Interviewer: The target is a C2 domain-containing protein from Castanea mollissima: MACDYKTLEVEIESAKGLPYVNHFKRMKSYAVVYIWDIKNNLRSNRETSSVYKVDGSNPTWNYKVKYHIDFVSAKQNHYALVVKLKSCRKTHGLPDKSIGEVRVLISELLEGSDNAAEDTIRVTKNVQTSPEKFEGELAFSYNFGKPIADPLTEVNIAKKKIYKDVAWKMGKVMTAIVL

The starting minibinder is: MTPEEGQELARKIVRYAIGLEIAHDILARLAEDDELLERVVRRAVERVRRTVKNPKRRERALIREIFAVYAEEVR

All structures here are modelled, and their effects on binding are predicted rather than measured.

What happens with R15M, Y16H, E21L and L37Q in the binder?

Designer: Computed binding goes down, so the starting design remains our reference. No reliable placement emerges for this mutant. Removing the binder's Arg15 salt bridge to target Asp150 and its Tyr16 hydrogen bond to target Asp37 may contribute.

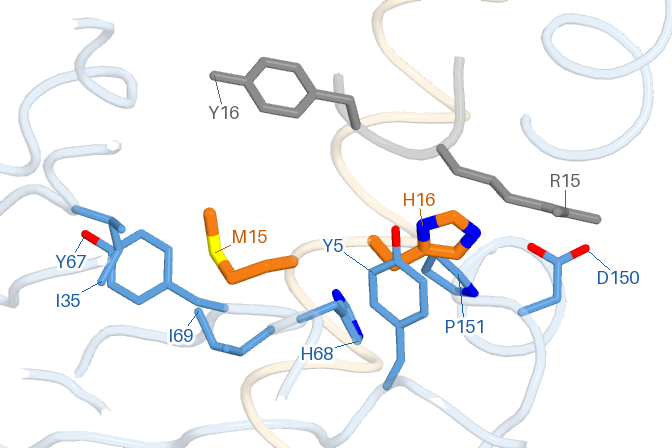
Y16H and R15M overlaid on the reference pose near target His68 and Asp150, with old side chains gray, new ones orange and target residues blue. Each close-up shows one of several predicted models, with close polar atoms joined by dashes; the discussion ignores those that don't recur across predictions.

Interviewer: What about P3L with L37I?

Designer: The score is essentially unchanged, and the reference stays. Binder position 3 rests against target Thr175 either way, while binder Ile37 keeps target Lys169 and adds Met170 without evident benefit.

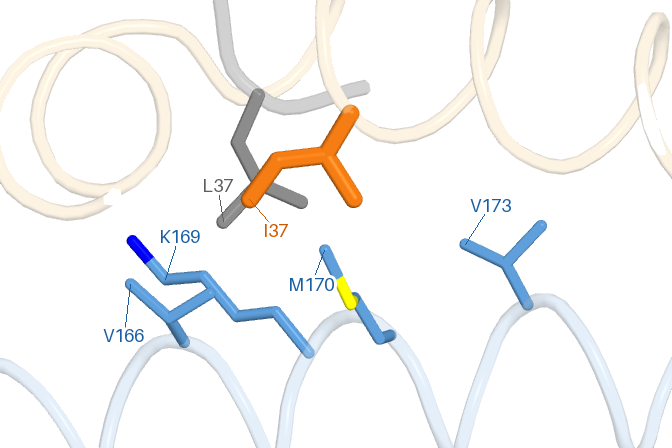
L37I beside target Lys169 and Met170.

Interviewer: And H24E with A28D, in helix 2?

Designer: Computed binding goes up sharply, making this the reference. Binder Ala28 only grazes target Ile162, whereas Asp28 forms a salt bridge with target Lys159 and a hydrogen bond with Tyr163. Binder Glu24 largely gives up the histidine's contacts with that pair. The aspartate plausibly takes over with a better charge match, though neither substitution is tested alone.

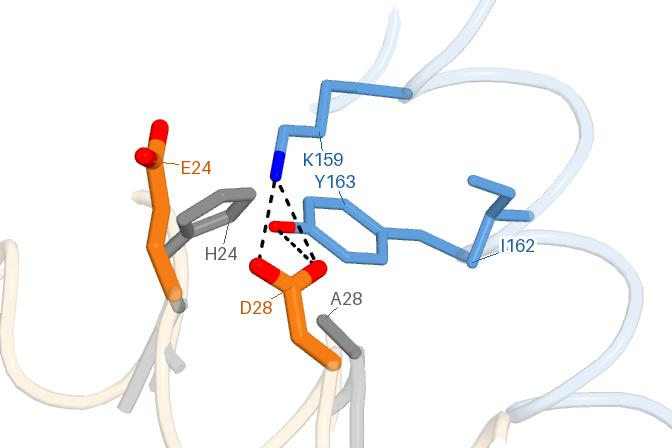
H24E and A28D near target Lys159, Ile162 and Tyr163.

Interviewer: What does F67I do in helix 4?

Designer: It is superior by the score and is carried forward. Binder Phe67 hardly reaches target Leu42, while isoleucine packs against it, suggesting that the branched shape fits this hydrophobic spot better.

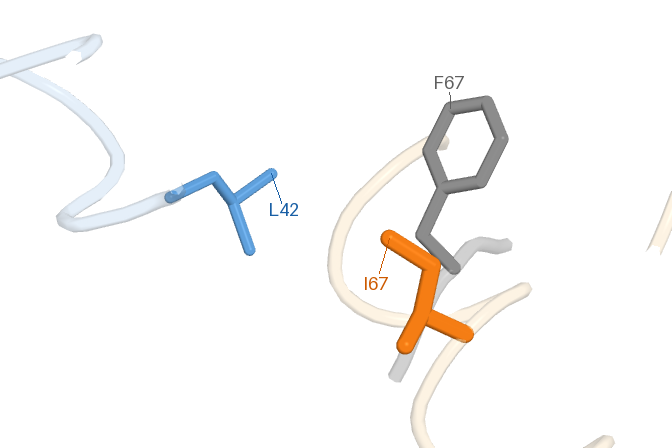
F67I beside target Leu42.

Interviewer: How do Q7L, A31L, R57A and I63A fare?

Designer: They are far inferior by the score and are dropped. Binder Leu31 gains packing along the target helix from Ile162 to Lys169, but binder Leu7 cannot make glutamine's hydrogen bond to the backbone of target Trp168. Binder Tyr16 also loses target Asp37, and neither new alanine holds a contact. The lost polar bonds may outweigh the added packing.

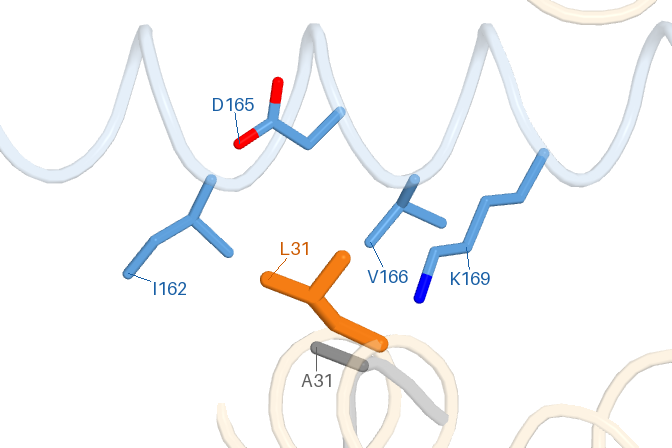
A31L near target Ile162 and Lys169, with the old binder overlaid on the new pose.

Interviewer: What about V14Q with E21R?

Designer: Computed binding falls steeply. In the reference, which stays, binder Val14 sits against target Ala167, where a polar glutamine may fit poorly. Arginine removes binder Glu21's like-charge pairing with target Glu47, but the mutant's placement is too uncertain to show what either new side chain does.

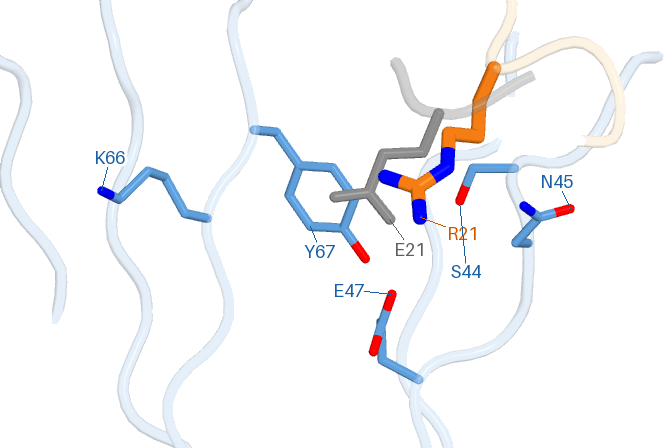
E21R overlaid on the reference pose near target Asn45, Glu47 and Tyr67.

Interviewer: And G19V with I22S?

Designer: By the score this is much inferior, so it is set aside. Binder Val19 touches target Tyr5, His68 and Pro151, but loses glycine's backbone hydrogen bond to His68. Binder Ser22 loses isoleucine's packing against target Ser44, and binder Leu20 leaves target Ile35 and Tyr79. The whole turn appears unseated.

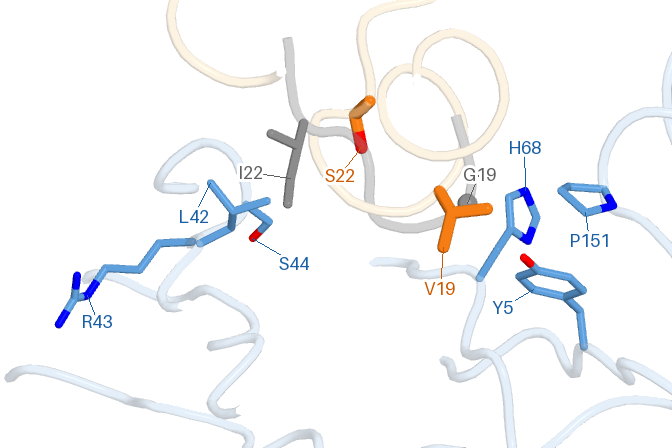
G19V and I22S near target Ser44, His68 and Pro151.

Interviewer: What comes of Q7R with E21Q?

Designer: A large drop in computed binding, leaving the reference in place. Binder Gln21 sheds the charge near target Glu47 and bonds to the backbone of target Lys66. Binder Arg7, however, only brushes target Trp168 and Gly171, and the hydrogen bond is gone. That again suggests binder Gln7 matters.

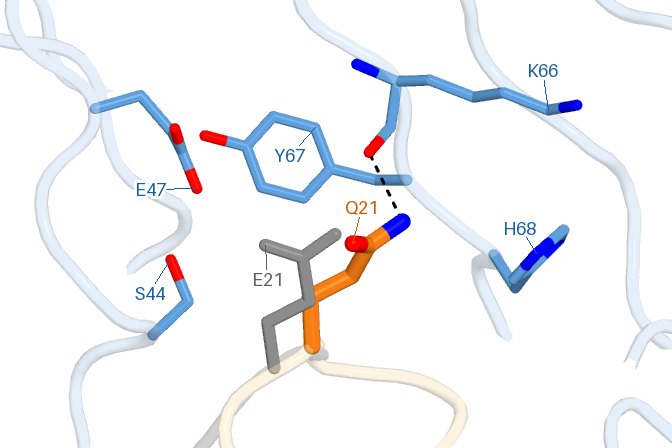
E21Q near target Glu47, Lys66 and Tyr67.

Interviewer: How about G6L with R60Q?

Designer: Computed binding goes down, and neither is kept. Binder Leu6 packs against target Met174, Thr175 and Val178, where glycine makes little contact. Binder Gln60 exchanges arginine's like-charge approach to target Lys39 for a hydrogen bond to Asn40. Binder Asp34 loses packing against target Lys169, but the contacts do not clearly explain the decline.

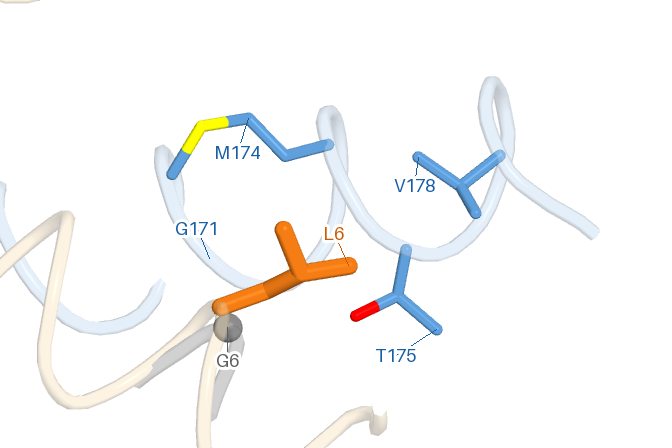
G6L near target Met174, Thr175 and Val178.

Interviewer: What does I18K with R64Q do?

Designer: Computed binding goes down a long way, and the reference is retained. There, binder Ile18 in helix 1 rests against target Tyr163, while binder Arg64 scarcely reaches target Asn40 and Leu42. A charged lysine may be costly in the isoleucine's largely nonpolar surroundings, but the mutant has no dependable placement to confirm this, and neither substitution is isolated.

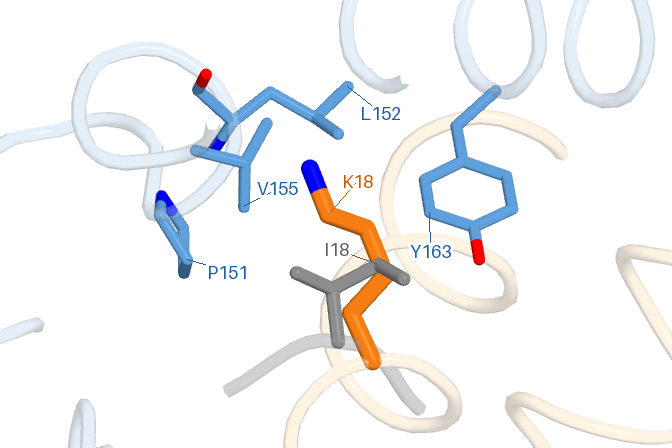
I18K overlaid on the reference pose near target Pro151, Leu152, Val155 and Tyr163.

Interviewer: And G6L alone?

Designer: It is far inferior to the reference by the score and is discarded. Binder Leu6 again meets target Met174, Thr175 and Val178, while binder Val41 loses target Met174. Bulk here may disturb the close approach of the helices. Since the mutant pairing G6L with R60Q suffers less, R60Q probably offsets some of the cost.

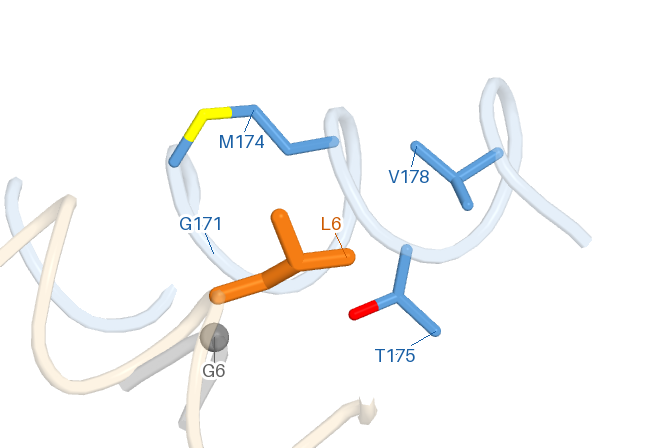
G6L beside target Gly171, Met174 and Thr175.

Interviewer: What happens with P3A, I18A, E21P and D25M?

Designer: Computed binding rises greatly, and this becomes the reference. Binder Asp25 has no lasting contact, but Met25 lies against target Leu42, Ser44 and Asn45. Binder Pro21 gives up a backbone bond to target Asn45, keeps Tyr67, adds Ile35 and removes the charge near Glu47. Binder Ala18 still meets target Tyr163, while binder Ala3 loosens from target Thr175. Exchanging two acids for nonpolar packing is a plausible explanation, although no substitution is isolated.

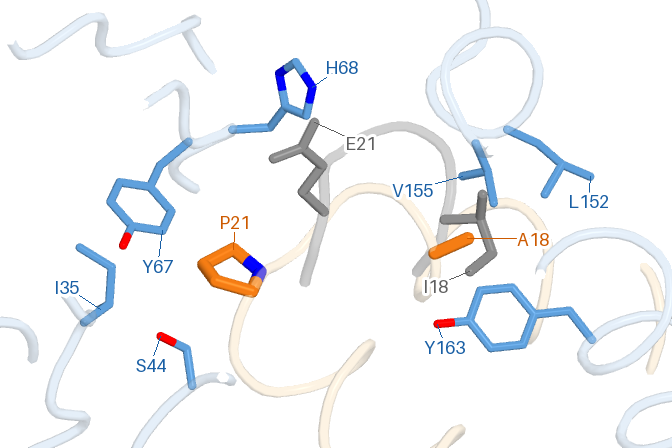
E21P and I18A near target Ile35, Tyr67 and Tyr163, with the old binder overlaid on the new pose.

Interviewer: And Y16R with E24A?

Designer: This mutant is superior by the score and takes over as the reference. Binder position 16 trades tyrosine's packing against target Met1 and Tyr5 for contact with Pro151 and a salt bridge to Asp150, replacing the bridge from binder Arg15. Binder Ala24 only skims target Tyr163, so the glutamate's packing there seems dispensable.

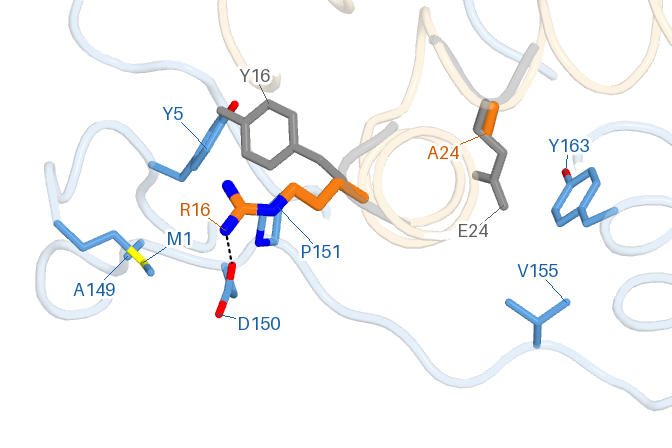
Y16R and E24A near target Asp150, Pro151 and Tyr163.

Interviewer: How do G6A, G19Y, L20N and M25F compare?

Designer: They lower computed binding, so the reference holds. Binder Ala6 gains packing, and Tyr19 bonds to the backbone of target Ile148 and Ala149. But the binder's polar Asn20 loses leucine's packing against target Tyr5, His68 and Pro151, and binder Phe25 misses target Leu42. The binder's Arg16 salt bridge and Asp28 bond to target Tyr163 also disappear, which may outweigh the gains.

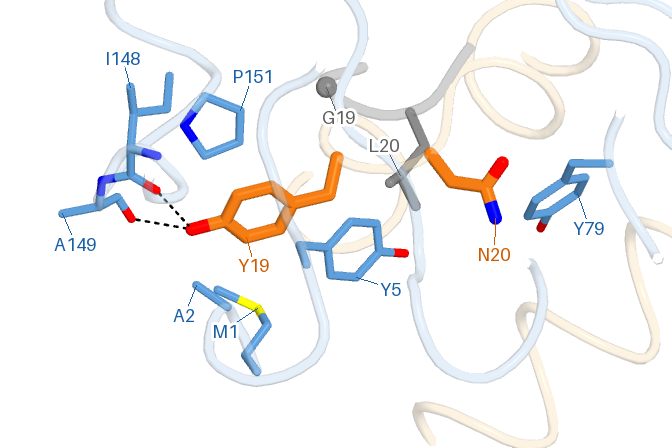
G19Y and L20N near target Tyr5, Ala149 and Pro151.

Interviewer: What about the reversions A18I and P21E?

Designer: They are inferior by the score and are not adopted. Binder Ile18 adds target Pro151 and Leu152, while binder Glu21 bonds to target His68 but loses Ile35. Binder Leu20 and Arg16 both shift partners. This suggests the alanine and proline, as a pair, help seat their neighbours.

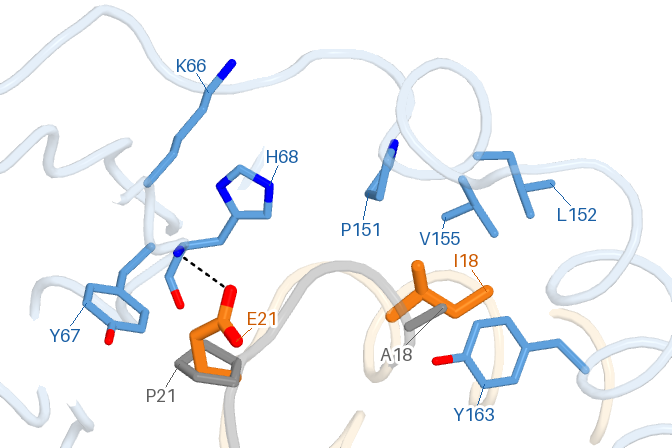
P21E and A18I near target Tyr67, His68 and Tyr163.

Interviewer: Which design is best overall?

Designer: The one carrying P3A, Y16R, I18A, E21P, H24A, D25M, A28D and F67I, with computed binding far above the start: MTAEEGQELARKIVRRAAGLPIAAMILDRLAEDDELLERVVRRAVERVRRTVKNPKRRERALIREIIAVYAEEVR

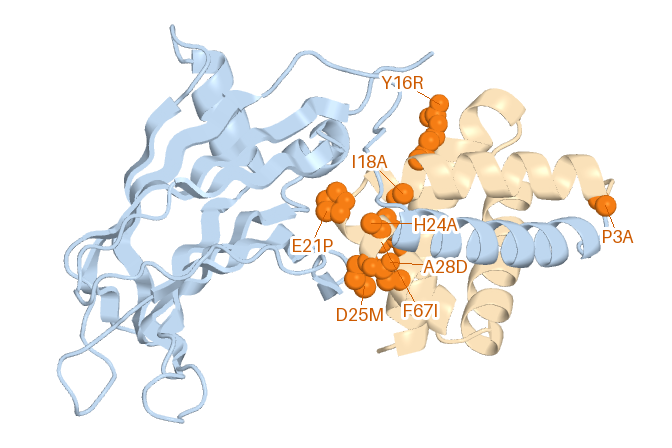
The final complex, with the target pale blue, the binder pale orange and substituted side chains as orange spheres.

Interviewer: What does this target want from a binder?

Designer: The predictions favor nonpolar side chains at binder positions 9, 10, 13, 14 and 41 along the target helix from Tyr163 to Met174, with binder Gln7 supplying a hydrogen bond. They also favor complementary charges: binder Asp28 facing target Lys159, Asp34 facing target Lys169, and Arg16 facing target Asp150. Against the target's strands, they prefer the binder's nonpolar Leu20, Pro21, Ile22 and Met25, with isoleucine over phenylalanine at 67.

They disfavor leucine at binder position 6 and, less certainly because the substitutions come in groups, bulk at 19, replacing Gln7, or polar side chains at 14, 18, 20 and 22.